# Nanobody mutations against a Rubricoccus marinus TonB C-terminal domain-containing protein

The target was the TonB C-terminal domain-containing protein from Rubricoccus marinus.

Target sequence: MAPVDPRDQPLADWNAVADSVGYPELARRARIEATVPATVRLDARGRAARVEVSSASAIHVMLRDAAEDGLKSAVYEPAQRGTNPFAGDVDVVVIFRSRLCGTPVRF

Starting nanobody (VHH), numbered sequentially rather than by an antibody scheme: QVKLEESGGGSVQTGGSLRLTCAASGRTSSIDAMGWFRQAPGKEREFVSGIDLGVGIIGYADSVKGRFTISRDNAKNTVDLQMNSLKPEDTAIYYCAAIVTPDNDGVEIRVYYWGQGTQVTVSS

Folding the sequences together gives this model.
Amino acid sequence: MAPVDPRDQPLADWNAVADSVGYPELARRARIEATVPATVRLDARGRAARVEVSSASAIHVMLRDAAEDGLKSAVYEPAQRGTNPFAGDVDVVVIFRSRLCGTPVRF
Amino acid sequence: QVKLEESGGGSVQTGGSLRLTCAASGRTSSIDAMGWFRQAPGKEREFVSGIDLGVGIIGYADSVKGRFTISRDNAKNTVDLQMNSLKPEDTAIYYCAAIVTPDNDGVEIRVYYWGQGTQVTVSS
């Protein structure tokens, strides 16, 4: 995976991206949780050319698929230098928690 | 866009000190945490220190506890890393990170924005 130029990273309405990732109701009711690392590779037009999600065995497939599908369907803005768009990656972690309260940010 | 600019890197002797500064600009109102990661040659990028901009929780990697201090300036969206008692193993490119963590209905997304990095070299 080629590294992304740190200053030319893609943008998005991250609230809208979070809305694109649904917590499957069956998993929520069963209190199945996961932390799903992923990389979204965007083309120069801001489309998700590839979404690579972690294949760690501890991640339930239902949540891995939800993360992948949501990240693929979301809308992004491409990385830019000046006015020139570039293909680029964004590193994300999708976290499914069955609790309703927010938690402090972890690094 | 969120833009991060690091400054303050350089070369020092073992036992010396450096202060790194990271300034965030652009769409900064959504940033939930800022911090520092580092990458030495041939190694993966590793966490150094971070600060939650809401509740103010601070974290440090075990290898830097007691030697490094992270602080922030609320008015300027800047985060400083004071590095004391530097060792040769602290030699690395130090990257500022801004972290955006939207959540919705039990799903949180943690998004990392990176600076270009600043070199820190600690000689024997």

All structures and effects described here were computed, so they are plausible predictions that remain untested by experiment.

## Step 1: R110E

R110E, in the binder's CDR3, made predicted binding much weaker. In the starting design, R110 paired its backbone with target V93, lay against target R106 and hydrogen-bonded to that residue's backbone. It also sat near the like charge of target R97, which an acid might have relieved. The glutamate variant yielded no reliable pose, however, so its contacts could not be assessed. The starting design remained the current lead.

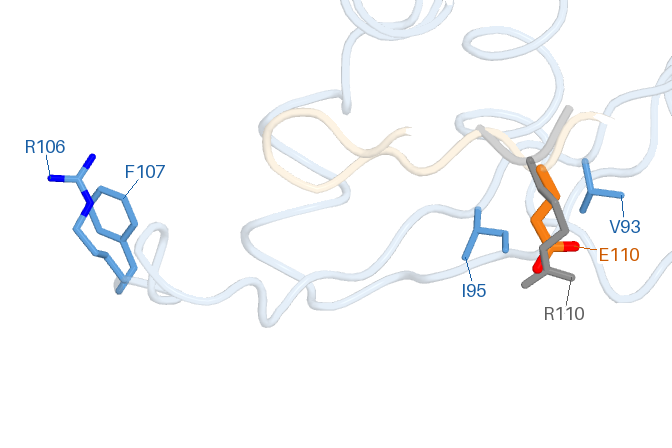
R110E near target V93, I95, R106 and F107, with the old side chain in gray, the new one in orange and target residues in blue. Each close-up shows one of several predicted models, with close polar atoms joined by dashes; the text counts only contacts that most of the models share.

## Step 2: R110D

In the R110D variant, the modelled interaction with the target was greatly weakened, and the mutation was dropped. Aspartate offered the same negative charge as glutamate on a shorter side chain, and the binder again could not be placed with confidence. Whatever arginine contributed beside target R106 apparently outweighed any repulsion from target R97.

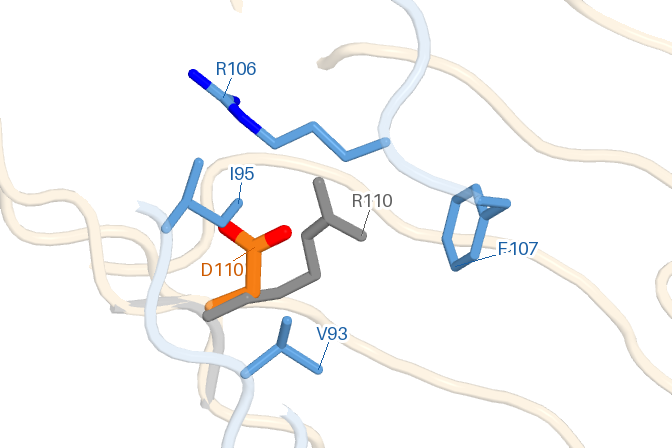
R110D with target V93, I95, R106 and F107.

## Step 3: R110L

The binder was changed by R110L, and the predicted result was a plain impairment of binding. Leucine kept the backbone pairing with target V93 and rested on target I95 and R106, but it could not supply arginine's hydrogen bond to the R106 backbone. Contacts shifted elsewhere too: binder D52 exchanged its bond to target V105 for a salt bridge with R106, and binder E108 lost its packing on I95.

A neutral hydrophobe was less damaging than either acid, which suggested that both charge and side-chain character mattered here. R110 was retained.

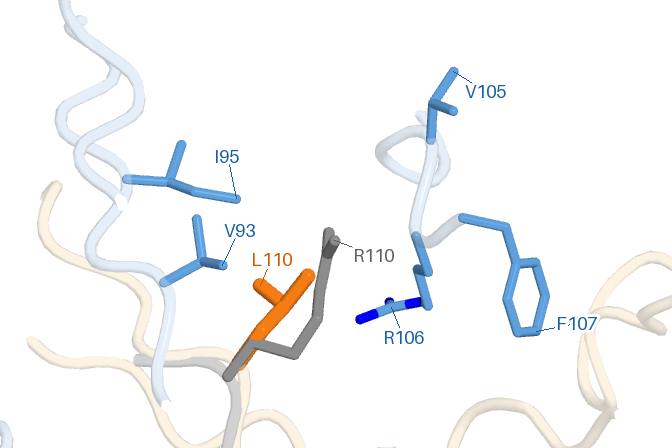
R110L among target V93, I95, V105, R106 and F107.

## Step 4: R27K, G50T and D105S

Once R27K, G50T and D105S were made, the predicted interaction was severely undermined, with no dependable pose. In the current lead, binder R27 in CDR1 had no consistent target contact, and G50 in CDR2 only grazed target F107. D105 in CDR3 held target R28 through a salt bridge and a backbone hydrogen bond.

Serine removed that negative charge, while threonine added a branched side chain where there had been none. The loss could not be assigned to any one mutation, and the set was discarded.

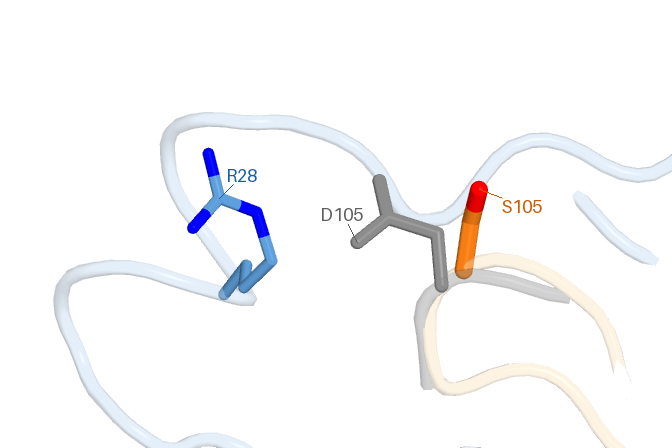
D105S beside target R28.

## Step 5: D52S

Predicted binding after D52S was on par with that of the current lead. This CDR2 aspartate had hydrogen-bonded to the backbone of target V105. Serine simply rested against V105, and binder I57 lost contact with target P104. Neither the hydrogen bond nor the negative charge seemed essential, but with nothing gained, the lead was unchanged.

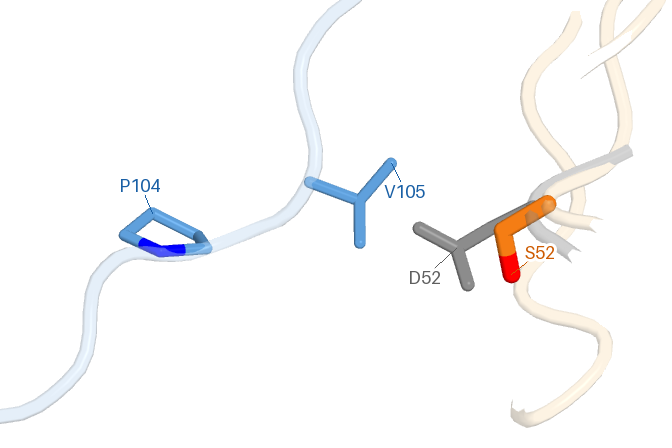
D52S next to target P104 and V105.

## Step 6: I109Y, R110F and V111K

Together, I109Y, R110F and V111K made computed binding far weaker and left no credible pose. In the lead's CDR3, I109 sat against target V17, A18 and V92, and V111 against target W14 and V92. Between them, R110 paired with the target strand at V93.

Tyrosine may have been too large for that hydrophobic patch, lysine may have brought an unpartnered charge into it, and phenylalanine removed an arginine that had already resisted replacement. These possibilities were not separated, and none of the mutations was kept.

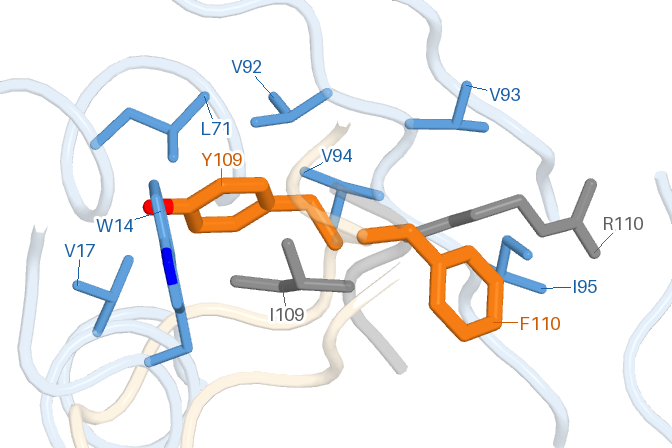
R110F and I109Y laid onto the earlier design's pose, with target W14, V17, L71, V92, V93, V94 and I95.

## Step 7: D52E

In the D52E variant, the predicted interaction was clearly strengthened. The binder's glutamate lay against target V105 instead of hydrogen-bonding to its backbone as aspartate had. The extra methylene may have given a better fit along the target's C-terminal tail. Serine had also touched V105 without benefit, though, so the contacts alone did not explain the gain. This variant became the current lead.

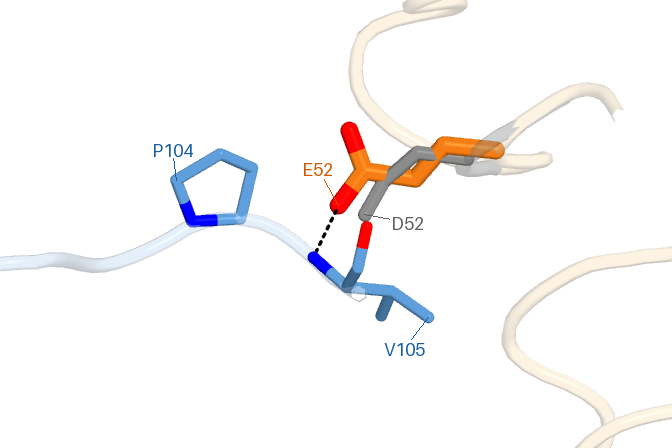
D52E alongside target P104 and V105.

## Step 8: I99L

The binder was next changed by I99L, and a clear impairment of modelled binding followed. Isoleucine at this CDR3 position had packed against target F107, and leucine reached both F107 and V105. Farther away, binder Y112 lost its backbone pairing with target D91, binder Y113 lost its hydrogen bond to the target P10 backbone, and binder R27 left target L11.

Beta-branched isoleucine favors an extended backbone more than leucine does, so it may have helped hold the base of CDR3 in place. I99 stayed in the lead.

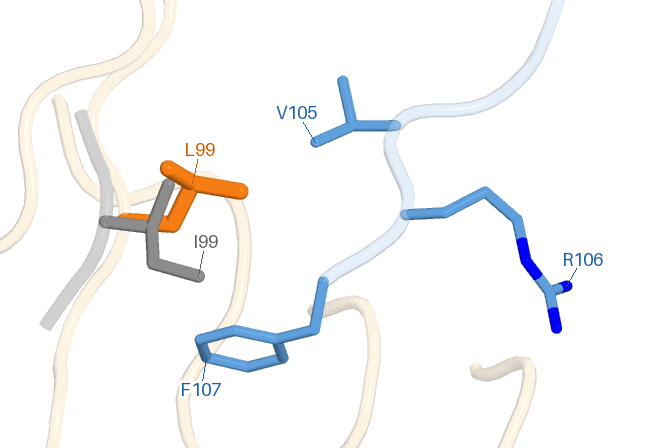
I99L with target V105, R106 and F107.

## Step 9: N104R

Once N104R was made, the predicted interaction remained about as it was in the current lead. The CDR3 asparagine had hydrogen-bonded to D19 on a target helix. Arginine formed a salt bridge with D19 and lay along it and target A18, while binder R110 lost its hydrogen bond to the target R106 backbone.

The charges were complementary, but a surface salt bridge often barely repays the cost of displacing water and ordering a long side chain. The mutation was not adopted at this step.

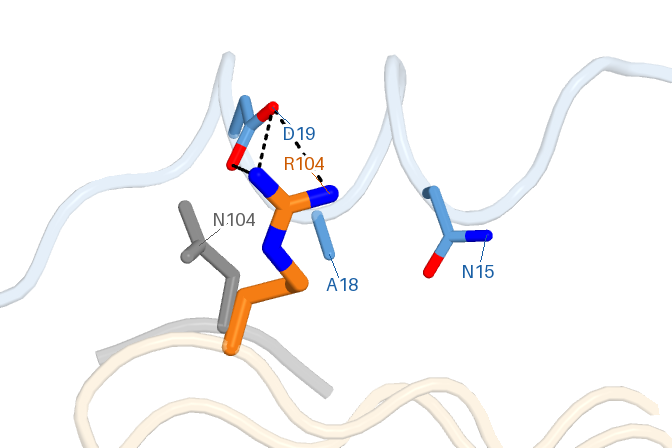
N104R facing target N15, A18 and D19.

## Step 10: I51K, D105W and G106W

After I51K, D105W and G106W, computed binding was comparable to that of the current lead. Binder position 51 in CDR2 only brushed target F107 with either side chain. In CDR3, W105 gave up aspartate's bonds to target R28 and made only glancing contact with target L100. W106 lost glycine's backbone pairing with target R97 but settled against target Y23 and R28.

Binder A33 and E52 also gained contact with target R106, while binder R110 lost its hydrogen bond there. New packing may have offset the lost polar contacts, and this part of the loop seemed to have room for bulk. The set was not carried forward.

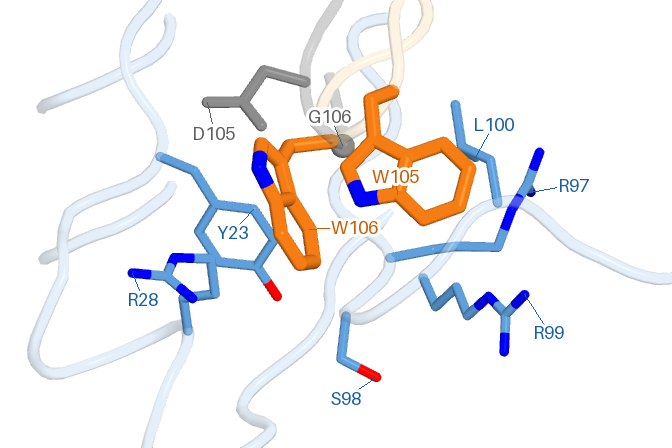
G106W and D105W with target Y23, R28, R97, S98, R99 and L100.

## Step 11: E52D, V55T and V107I

E52D, V55T and V107I made no appreciable difference to predicted binding. The restored binder D52 formed a salt bridge with target R106 and touched target F107, in place of glutamate's contact with V105. Binder position 55 stayed clear of the target. In CDR3, I107 kept valine's contacts with target V21, Y23 and F96 and also reached G22.

Binder D32 gained a salt bridge to target R106, but binder D105 lost its own to target R28, and binder I109 came away from target V92. Gains and losses may have cancelled, and the lead stood.

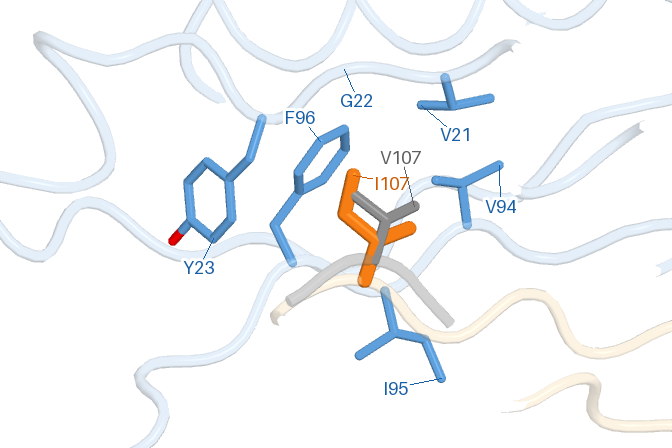
V107I among target V21, G22, Y23, V94, I95 and F96.

## Step 12: G54A, P102V and N104R

In the variant carrying G54A, P102V and N104R, the modelled interaction was greatly strengthened. Binder position 54 in CDR2 had no stable target contact before or after. In CDR3, V102 kept proline's contacts with target W14 and N15 but not A18. R104 covered N15 and A18 and replaced asparagine's hydrogen bond to target D19 with a salt bridge. Binder V107 gained target G22, while binder V100 and Y113 stopped packing against W14.

N104R alone had been neutral, so the gain apparently required at least one of its companions. Removing proline may have let the loop settle against the helix, or alanine may have steadied CDR2, but neither was tested alone. All three mutations were carried into the new lead.

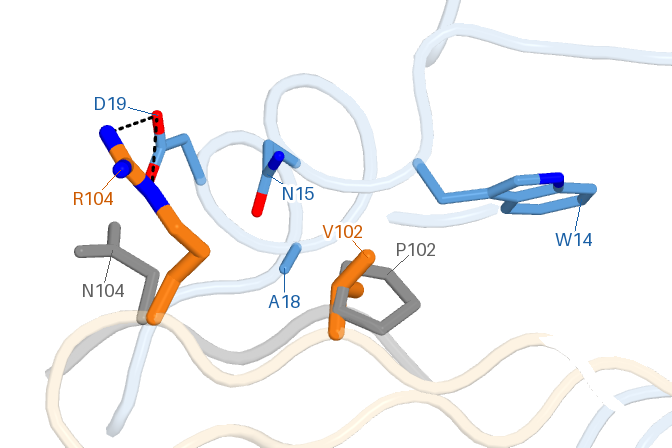
P102V and N104R against target W14, N15, A18 and D19.

## Step 13: D105G

The binder was changed by D105G, with no net effect on expected binding. Glycine lost the salt bridge to target R28 but kept the backbone hydrogen bond to it. As with the tryptophan-containing variant in step 10, the acidic side chain appeared dispensable, which made loss of that charge alone an unlikely explanation for step 4. The lead kept D105.

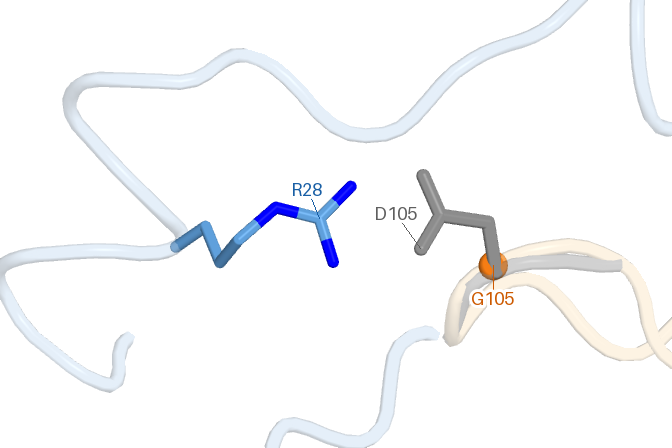
D105G beside target R28.

## Step 14: T101I

Once T101I was made, predicted binding was preserved at the level of the current lead. By this stage, the CDR3 threonine only skimmed target V105, and isoleucine did the same. The added hydrophobic bulk seemed to find little to cover, and the mutation was left out.

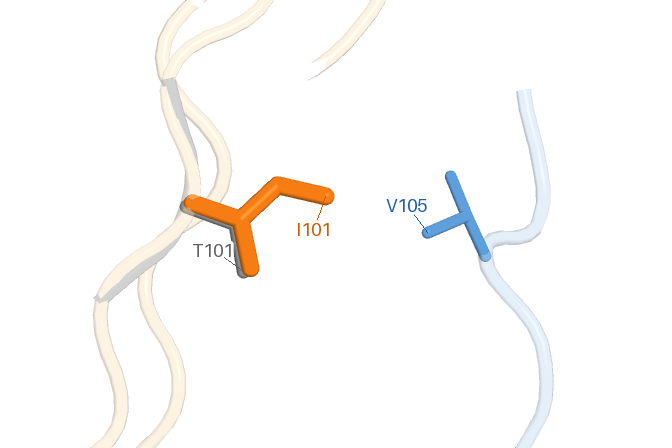
T101I near target V105.

## Step 15: D103T, R110E and V111A

Predicted binding after D103T, R110E and V111A was plainly worse than that of the current lead. Binder D103 had made no lasting target contact, and threonine only grazed target N15 and L100. Binder E110 kept the pairing with target V93 and the packing on target R106, adding contact with I95 and a salt bridge to R106. Binder A111 still touched target W14 but no longer reached V92, while binder V100 and I109 gained contact with W14.

The new salt bridge was not enough. Thinner hydrophobic packing and loss of the arginine were both plausible causes, and the set was rejected.

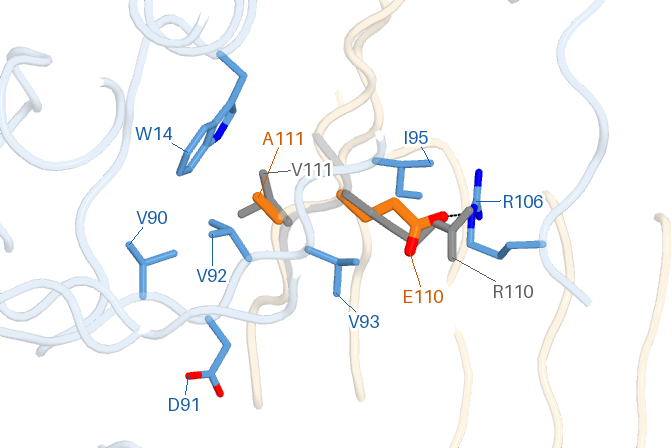
R110E and V111A with target W14, V90, D91, V92, V93, I95 and R106.

## Step 16: R110E

R110E alone made predicted binding much weaker than in the current lead, as it had in the starting design. This time the contacts could be read: glutamate kept the backbone pairing with target V93 but packed against target I95 instead of R106, with no salt bridge.

The drop was larger than in step 15, so the accompanying mutations there may have softened it. No single contact explained all the results at binder position 110, but every variant lacking the arginine had fared worse. R110 was kept.

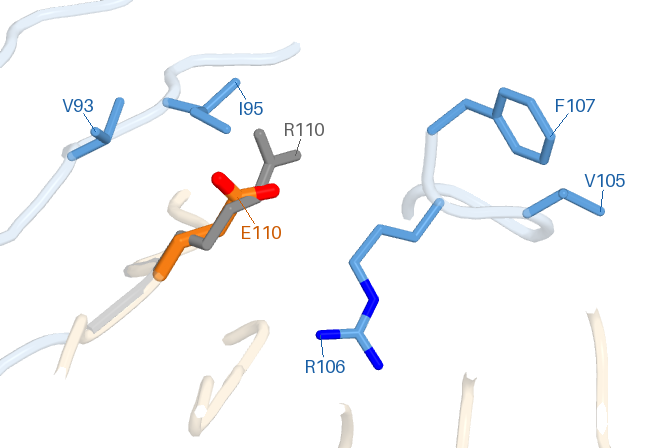
R110E among target V93, I95, V105, R106 and F107.

## Step 17: V55T

In the V55T variant, the computed interaction was essentially preserved. Neither valine nor the similarly sized, more polar threonine made a persistent target contact from this CDR2 position, which probably explained the lack of effect. The lead was unchanged.

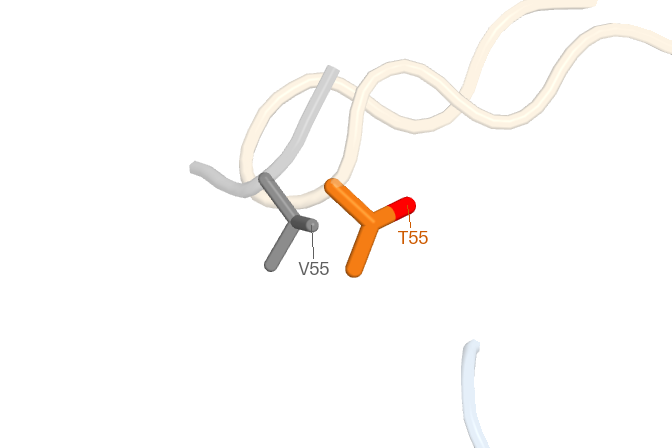
V55T, with no target residue close enough to be drawn.

## The best design and what the target favored

The best design was the lead from step 12, carrying D52E, G54A, P102V and N104R. Its interface was modelled with confidence, and its predicted binding was far better than that of the starting nanobody.

Final sequence: QVKLEESGGGSVQTGGSLRLTCAASGRTSSIDAMGWFRQAPGKEREFVSGIELAVGIIGYADSVKGRFTISRDNAKNTVDLQMNSLKPEDTAIYYCAAIVTVDRDGVEIRVYYWGQGTQVTVSS

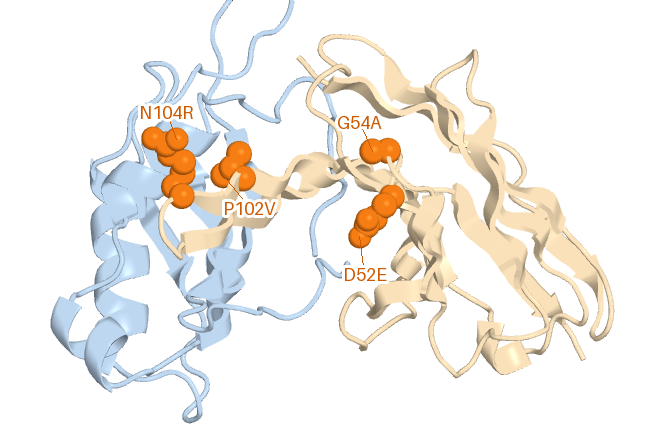
The whole final complex, with the target in pale blue, the binder in pale orange and side chains that differ from the start as orange spheres.

The predictions favored an extended CDR3 running along the target's strand, with binder G106, E108, R110 and Y112 pairing through their backbones with target R97, I95, V93 and D91. The intervening binder V107, I109 and V111 supplied compact hydrophobic side chains to the surface formed by target W14, V17, A18, V21, Y23, V92 and F96. Binder Y113 and framework W114 anchored the end of this stretch near target Q9.

At the target's helix, the favored design combined a small hydrophobe, binder V102, against W14 and N15 with a long cation, binder R104, reaching D19. That benefit was seen only in a set that also included G54A. At the target's tail, F107 was cradled by binder A33, F47, E52 and I99. Glutamate was preferred to aspartate or serine at binder position 52, and isoleucine to leucine at 99.

Binder positions 55, 101 and 105 tolerated the single substitutions tried, without gain. The predictions argued most firmly against replacing binder R110, especially with an acid, despite the target arginines nearby. They also counselled caution with bulky, charged or undersized side chains at binder positions 109 and 111, although those were tested only in combinations that also removed R110.